Editing a minibinder against a Nocardioides response regulator

The binder covered a largely helical surface on a NarL/FixJ family DNA-binding response regulator from Nocardioides. Hydrophobic side chains ran through the middle of the patch, with polar helix and loop residues at its edges.

Target sequence: MIRVVIADDHVLVRMGIGTILGEQRDITVCGSAGTGEDAVALARTLAPDVVLLDLSMPGCGGLAAAAEIVAANAGVHVLVHTCHGAPALIRAALAVGATGYLFKGADAGQIVDAVRAVHRGDVWLCPAAATALADDLLIEDSRPPRNRGGRPRHRRGPWVRRPTR

Starting design, 80 residues: SKFNHILFLMMERLAEFIDEFYDPEEKKEKDEIAKEFFKKLKKADDEEEFEEILEEIIEKLEDKDPDAVIIIMEVFEENA

Backbone model:
Amino acid sequence: MIRVVIADDHVLVRMGIGTILGEQRDITVCGSAGTGEDAVALARTLAPDVVLLDLSMPGCGGLAAAAEIVAANAGVHVLVHTCHGAPALIRAALAVGATGYLFKGADAGQIVDAVRAVHRGDVWLCPAAATALADDLLIEDSRPPRNRGGRPRHRRGPWVRRPTR
Amino acid sequence: SKFNHILFLMMERLAEFIDEFYDPEEKKEKDEIAKEFFKKLKKADDEEEFEEILEEIIEKLEDKDPDAVIIIMEVFEENA
């Protein structure tokens, strides 16, 4: 039985994810938190297998909560589930010890697969997160001069929304 | 189940919409309304009952929050 805490400041997100995970015979949601501080407290008191964690929660911030959960609870895996896809943020989450990174908009199957993978001790990155990290490493090592002036046209505009799967 | 998948998607899309377009006090009110609809829909025993509850929800919202109705209908039609 994989014990999961859901940490997201939006109650509707917690309820929806709880419904999807609750259908799985091998998964139970043992706690729910609306702030980073509450997520840290639940990780200590409940000792879950996985904390599914949003990075944009109010309070001490999701990244700080992830770091504290990992540092204080050796058996707890952090799976990030967030609308933020900046490569620097993905790297920071992995650096503090998160072992999964999933974007909001992922389908129910991806969420379940990620929970099971991180519980097994695997590192799980959704394809969009893996691509963002790979592109960033290539661009950083071979930095070009600059884009053309005026109106840039790239695969993702300045209005890039959160990746969906 | 198919209904739980639809509910999950509705809640995620509504949360995103509420977070983007409402101030904090309105967010709380909208969250409570959405929670009540979630509870009703989750109790549906079959597709016919689910659709009846959904139509009732849409009627209550269509004059008050037409954008939320659009989201609910799009999720249902895409996944039903």
């Amino acid at each position: 039985m994989i014990r999961v805490v859901i940490a997201d400041d939006h109650v509707l997100v917690r309820m929806g994810i709880g419904t999807i995970l609750g259908e799985q015979r091998d998964i139970t949601v043992c706690g729910s938190a609306g702030t980073g501080e509450d997520a840290v407290a639940l990780a200590r008191t409940l000792a879950p297998d996985v904390v599914l964690l949003d990075l944009s929660m109010p309070g001490c911030g999701g990244l700080a909560a992830a770091a504290e959960i990992v540092a204080a609870n050796a058996g707890v895996h952090v799976l990030v589930h967030t609308c933020h896809g900046a490569p620097a943020l993905i790297r920071a989450a992995l650096a503090v010890g998160a072992t999964g990174y999933l974007f909001k908009g992922a389908d129910a199957g991806q969420i379940v697969d990620a929970v099971r993978a991180v519980h097994r001790g695997d590192v799980w990155l959704c394809p969009a997160a893996a691509t963002a990290l790979a592109d960033d490493l290539l661009i950083e090592d071979s930095r070009p001069p600059r884009n053309r002036g005026g109106r840039p046209r790239h695969r993702r505009g300045p209005w890039v929304r959160r990746p969906t799967r | 189940s198919k209904f739980n998948h639809i509910l999950f998607l509705m809640m995620e899309r509504l949360a995103e919409f509420i977070d983007e377009f409402y101030d904090p006090e309105e967010k709380k009110e909208k969250d409570e309304i959405a929670k009540e609809f979630f509870k009703k829909l989750k109790k549906a025993d079959d597709e016919e009952e689910f659709e009846e509850i959904l139509e009732e929800i849409i009627e209550k919202l269509e004059d008050k929050d037409p954008d939320a109705v659009i989201i609910i209908m799009e999720v249902f039609e895409e996944n039903a």

All structures and outcomes were computed, so every statement about binding reflects a predicted interface rather than a measurement.

Initially, the binder's first helix lay across target H10, L12, G16, I17, T19, I20 and E23, reaching A108 and I111. Its second helix covered target V11, L12 and M15. Each step edited the baseline, the best design up to that point.

The first step was D31E, in the second helix, where the aspartate rested against target V11. With D31E in place, the binder was predicted to roughly match the baseline. The glutamate touched the same valine, so the extra length apparently added little. The edit was not kept.

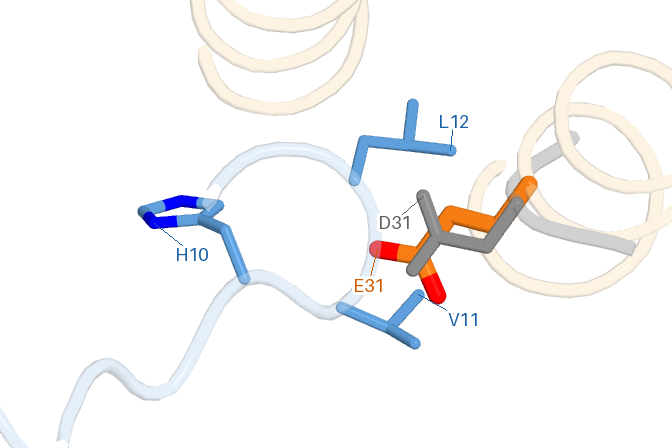
Binder edit D31E beside target H10, V11 and L12, with the old side chain gray, the new one orange and target residues blue. These views use one predicted model apiece and draw its polar contacts as dashes; a bond that most other predictions lack is treated as absent in the text.

Next came E12D, A15Q and D31S. Binder E12 grazed target H81, K104 and G105, A15 lay against target H10 and L12, and D31 met target V11. The bottom line was far poorer predicted binding, with no reliable pose. Glutamine may have crowded the space alanine occupied, or the shorter side chains may have lost their reach. All were dropped.

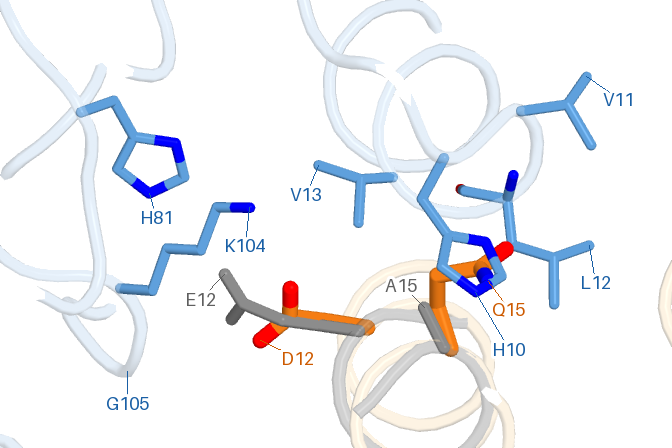
A15Q and E12D overlaid on the baseline pose, near target H10, L12, H81 and K104.

E12F and L14T followed, both in the first helix. The glutamate skirted target H81, K104 and G105, and the leucine brushed target L12. The computed effect on binding was strongly unfavorable, and the binder's placement became uncertain. An aromatic ring may have suited that polar edge poorly, while threonine may have weakened the helix. Neither was retained.

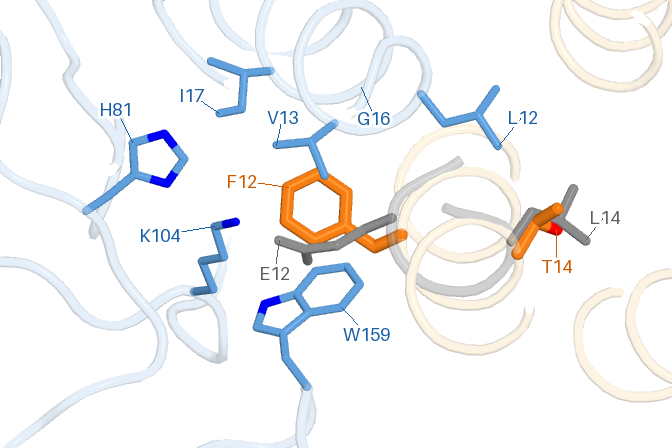
E12F and L14T near target L12, H81 and K104.

D31E was then paired with E77F. Binder D31 touched target V11, whereas E77, in the fourth helix, had no persistent target contact. In this variant, modelled recognition of the target was poorer than in the baseline. E31 still met the valine and F77 stayed off the interface. Since D31E alone had been neutral, E77F was the likelier cause, though the contacts did not explain why. The pair was discarded.

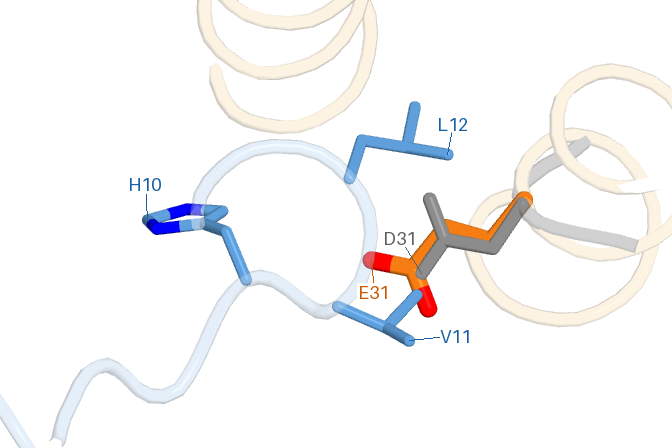
D31E alongside target H10, V11 and L12.

The next step combined H5R, D31E and K42Q. Binder H5 only skimmed target I20 and A108, D31 touched target V11, and K42 grazed target T19. Carrying these edits, the binder was predicted to bind better than the baseline. R5 settled against target A108, E31 stayed on V11, and Q42 hydrogen-bonded to T19. Binder M11 gained target M15 and G16, and binder L14 closed onto target L12. Meanwhile, binder F8, K35 and F38 lost target A108, V11 and M15, respectively. The helices seemed to have reseated, with no edit clearly responsible. This became the baseline.

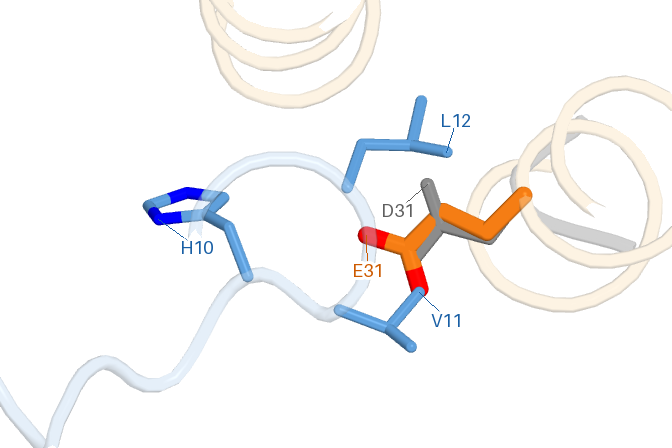
D31E with target H10, V11 and L12 around it.

F38L and Q42Y altered the second helix, where F38 lay against target L12 and Q42 hydrogen-bonded to target T19. In predicted binding, the variant was severely impaired. No trustworthy pose emerged. Leucine offered less hydrophobic surface and tyrosine demanded more room, and either might have unsettled the fit. Both were rejected.

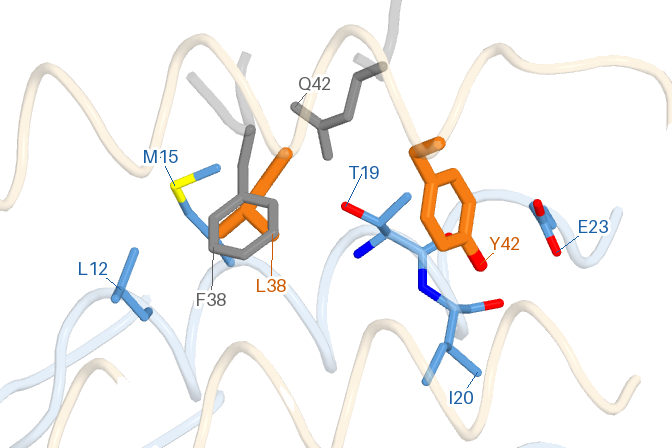
Q42Y and F38L near target L12, M15 and T19.

M11V, E12W and E31Q came next. Binder M11 spanned target L12, M15 and G16, E12 lightly touched target H81, K104 and G105, and E31 met target V11. With these in place, the binder was predicted to underperform the baseline by a wide margin, and its position was unresolved. Valine may have been too short to replace methionine, or tryptophan too bulky for the polar edge. The baseline stood.

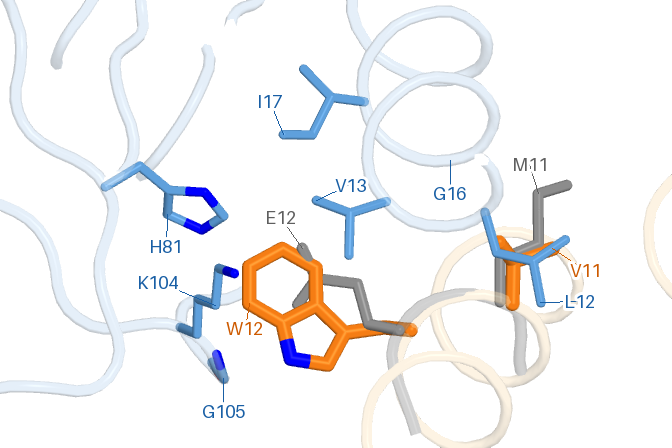
E12W and M11V overlaid on the baseline pose, near target L12, G16, H81 and K104.

Another step made R5E, M11F and K35E. Binder R5 contacted target A108, M11 covered target L12, M15 and G16, and K35 leaned on target M15. The prediction came down to much poorer binding, without a dependable pose. A rigid ring may not have fitted where flexible methionine did, and the charge reversals could also have mattered. The set was abandoned.

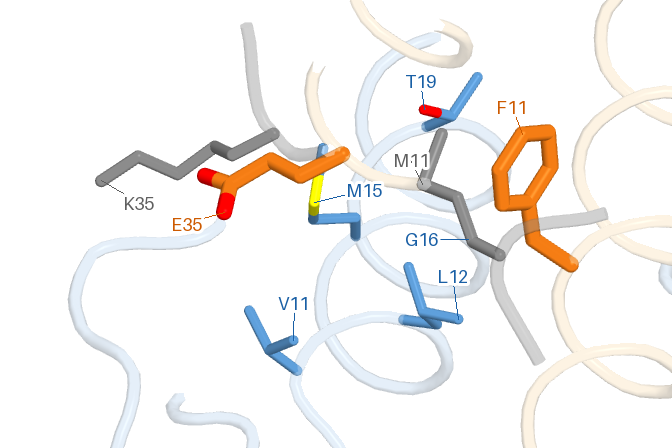
M11F and K35E near target V11, L12, M15 and G16.

K27R, A34S and Q42K all fell in the second helix. Binder K27 grazed target D9 and H10, A34 touched target L12, and Q42 bonded to target T19. The computed effect on binding was essentially null. R27 made no lasting contact, S34 stayed on the leucine, and K42 only brushed the threonine. This suggested that the glutamine's hydrogen bond was dispensable, unless the edits offset one another. None was adopted.

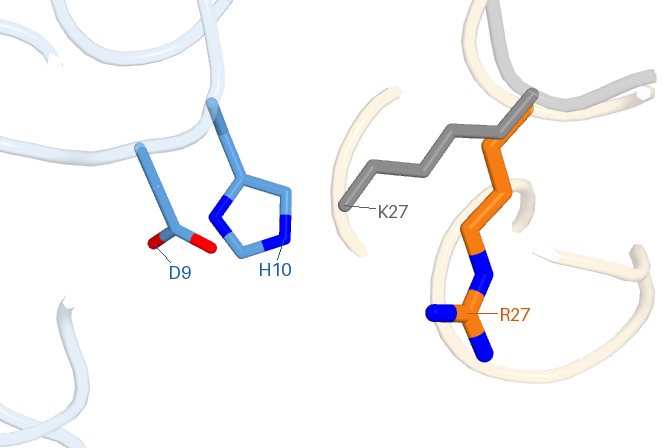
K27R beside target D9 and H10.

F38L was then made alone, replacing the ring that rested on target L12. In the F38L variant, predicted recognition was far poorer than in the baseline, and no convincing pose remained. Hydrophobicity alone appeared insufficient here, with the ring's size or shape probably needed at the interface or between the binder's helices. This edit could also have accounted for the loss seen alongside Q42Y. F38 stayed.

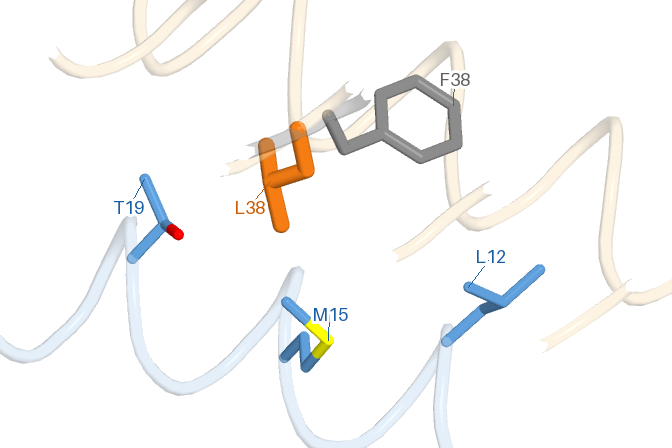
F38L near target L12, M15 and T19.

K35E was also tested singly, at the lysine lying against target M15. Carrying K35E, the binder was expected to bind better than the baseline. The glutamate touched the same methionine, so the contacts offered no explanation, although a more favorable charge balance was possible. The earlier loss with R5E and M11F now pointed toward those edits. K35E joined the baseline.

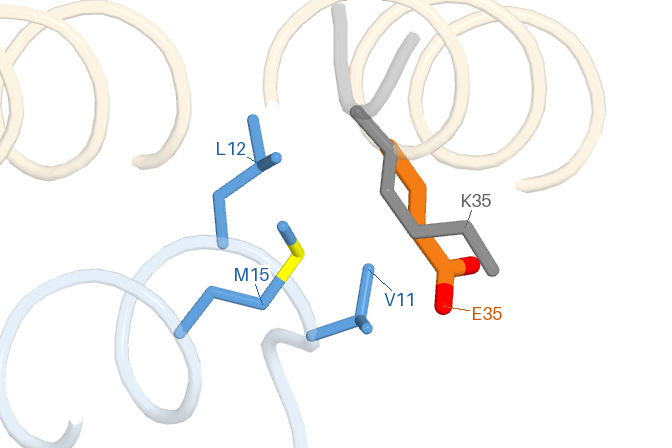
K35E beside target V11, L12 and M15.

N4Y, L14G and E35N followed. Binder N4 lay against target T19 and E23 and hydrogen-bonded to the latter, L14 touched target L12, and E35 touched target M15. Binding-wise, the variant was predicted to be heavily impaired, with no settled pose. Tyrosine may have disrupted the polar contact, and glycine, which removes a side chain and loosens helices, was another plausible cause. Nothing was carried forward.

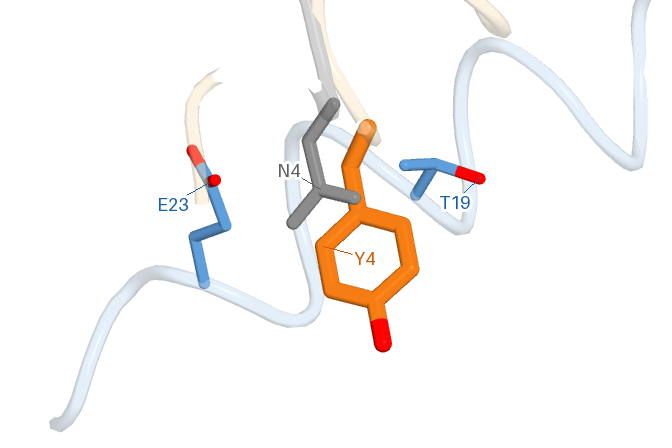
N4Y overlaid on the baseline pose, beside target T19 and E23.

The next edits were L14I, I18L and K27A. Binder L14 rested on target L12, I18 grazed that same leucine, and K27 had no regular target contact. With these in place, the modelled binder outperformed the baseline. I14 kept the leucine contact, while L18 and A27 held none. Binder E31 now met target H10 and hydrogen-bonded to the backbone of target V11 and L12, although binder A15 lost target L12 and binder D19 lost a hydrogen bond to target H10. Backbone amides near the start of a helix suit a carboxylate, so the gain may have come indirectly through E31. All three were kept.

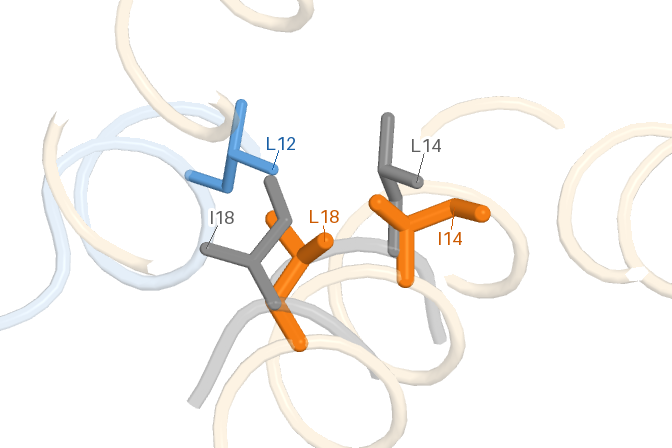
L14I and I18L beside target L12.

F8L, E35D and F38L were tried together. Binder F8 covered target G16, I17, I20 and I111, E35 met target V11 and M15, and F38 met target L12. The bottom line was much poorer computed binding and an unreliable pose. F38L had already done as much alone, so little could be inferred about its companions. The baseline was unchanged.

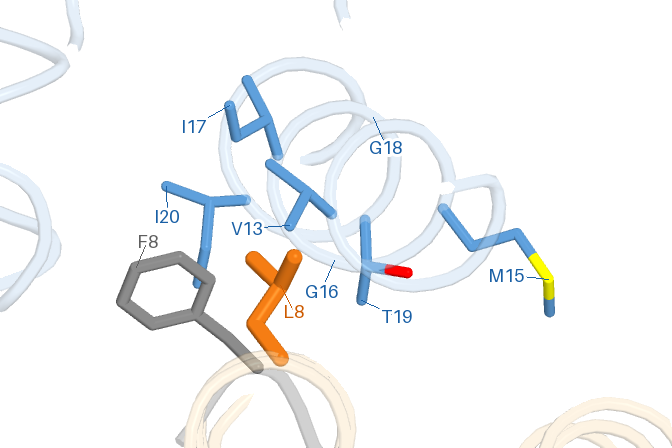
F8L overlaid on the baseline pose, near target G16, I17 and I20.

F8L was then combined with A34L. The phenylalanine spanned target G16, I17, I20 and I111, and the alanine touched target L12. The predicted effect on binding was favorable. L8 retained only target G16 and I17, and L34 lay against target L12. Binder E12 gained a hydrogen bond to target H81 and contact with K104. On the other hand, binder S1 lost a hydrogen bond to target E23, binder I14 and E35 left target L12 and V11 respectively, and binder D19 neared the like-charged target D9. Less bulk at binder position 8 and more at 34 may together have seated the helices better. Both edits entered the baseline.

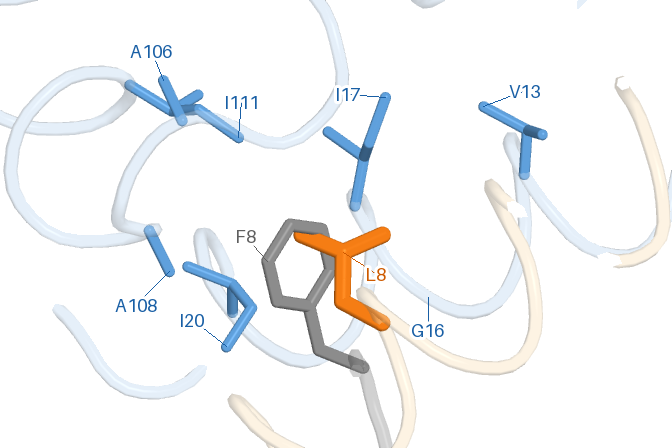
F8L among target G16, I17, I20 and I111.

V69L and I72E changed fourth-helix residues that had no sustained target contact. In this variant, modelled recognition was far poorer than in the baseline. The new residues also stayed off the target, while binder R5 shifted from target A108 to D107. That hardly explained the drop, but a charge replacing isoleucine may have disturbed the binder's own core. Neither was kept.

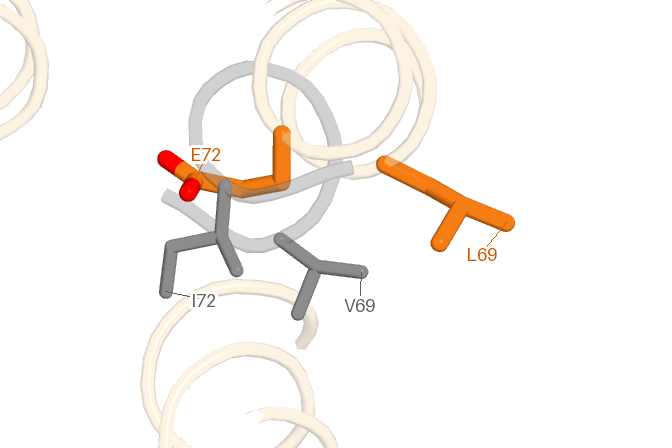
I72E and V69L, with the baseline binder overlaid on the new pose and no target residue close enough to draw.

The best design was the one produced by F8L and A34L, which also carried H5R, L14I, I18L, K27A, D31E, K35E and K42Q. Its interface was confidently modelled, and its predicted binding was far better than the start's.

Final sequence: SKFNRILLLMMERIAEFLDEFYDPEEAKEKEEILEEFFKKLQKADDEEEFEEILEEIIEKLEDKDPDAVIIIMEVFEENA

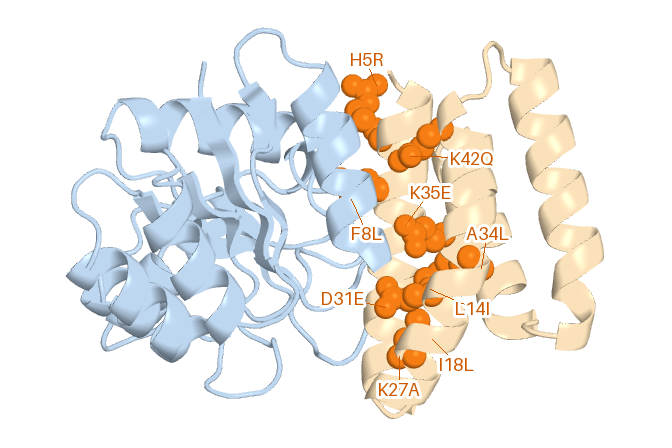
The final complex, with the target pale blue, the binder pale orange and side chains that differ from the start as orange spheres.

For this target, the predictions favored hydrophobic cover over target L12, M15, G16 and I17, supplied by binder L8, M11, L34 and F38. The clearest requirement was phenylalanine at 38, while the leucines at 8 and 34 were supported only as a pair. Around that center they favored polar side chains: binder E31 at target H10 and the V11 and L12 backbone, binder E12 at target H81 and G105, and binder N4 at target E23. Glutamate beat lysine at binder position 35, beside target M15. Binder R5 and Q42 met target A108 and T19, though Q42 seemed replaceable.

The predictions argued against leucine at binder position 38 and, less directly, against phenylalanine at 77. Combined edits also cast doubt on replacing binder M11 or E12, enlarging N4 or A15, putting glycine or threonine at 14, and introducing a charge at 72, away from the interface.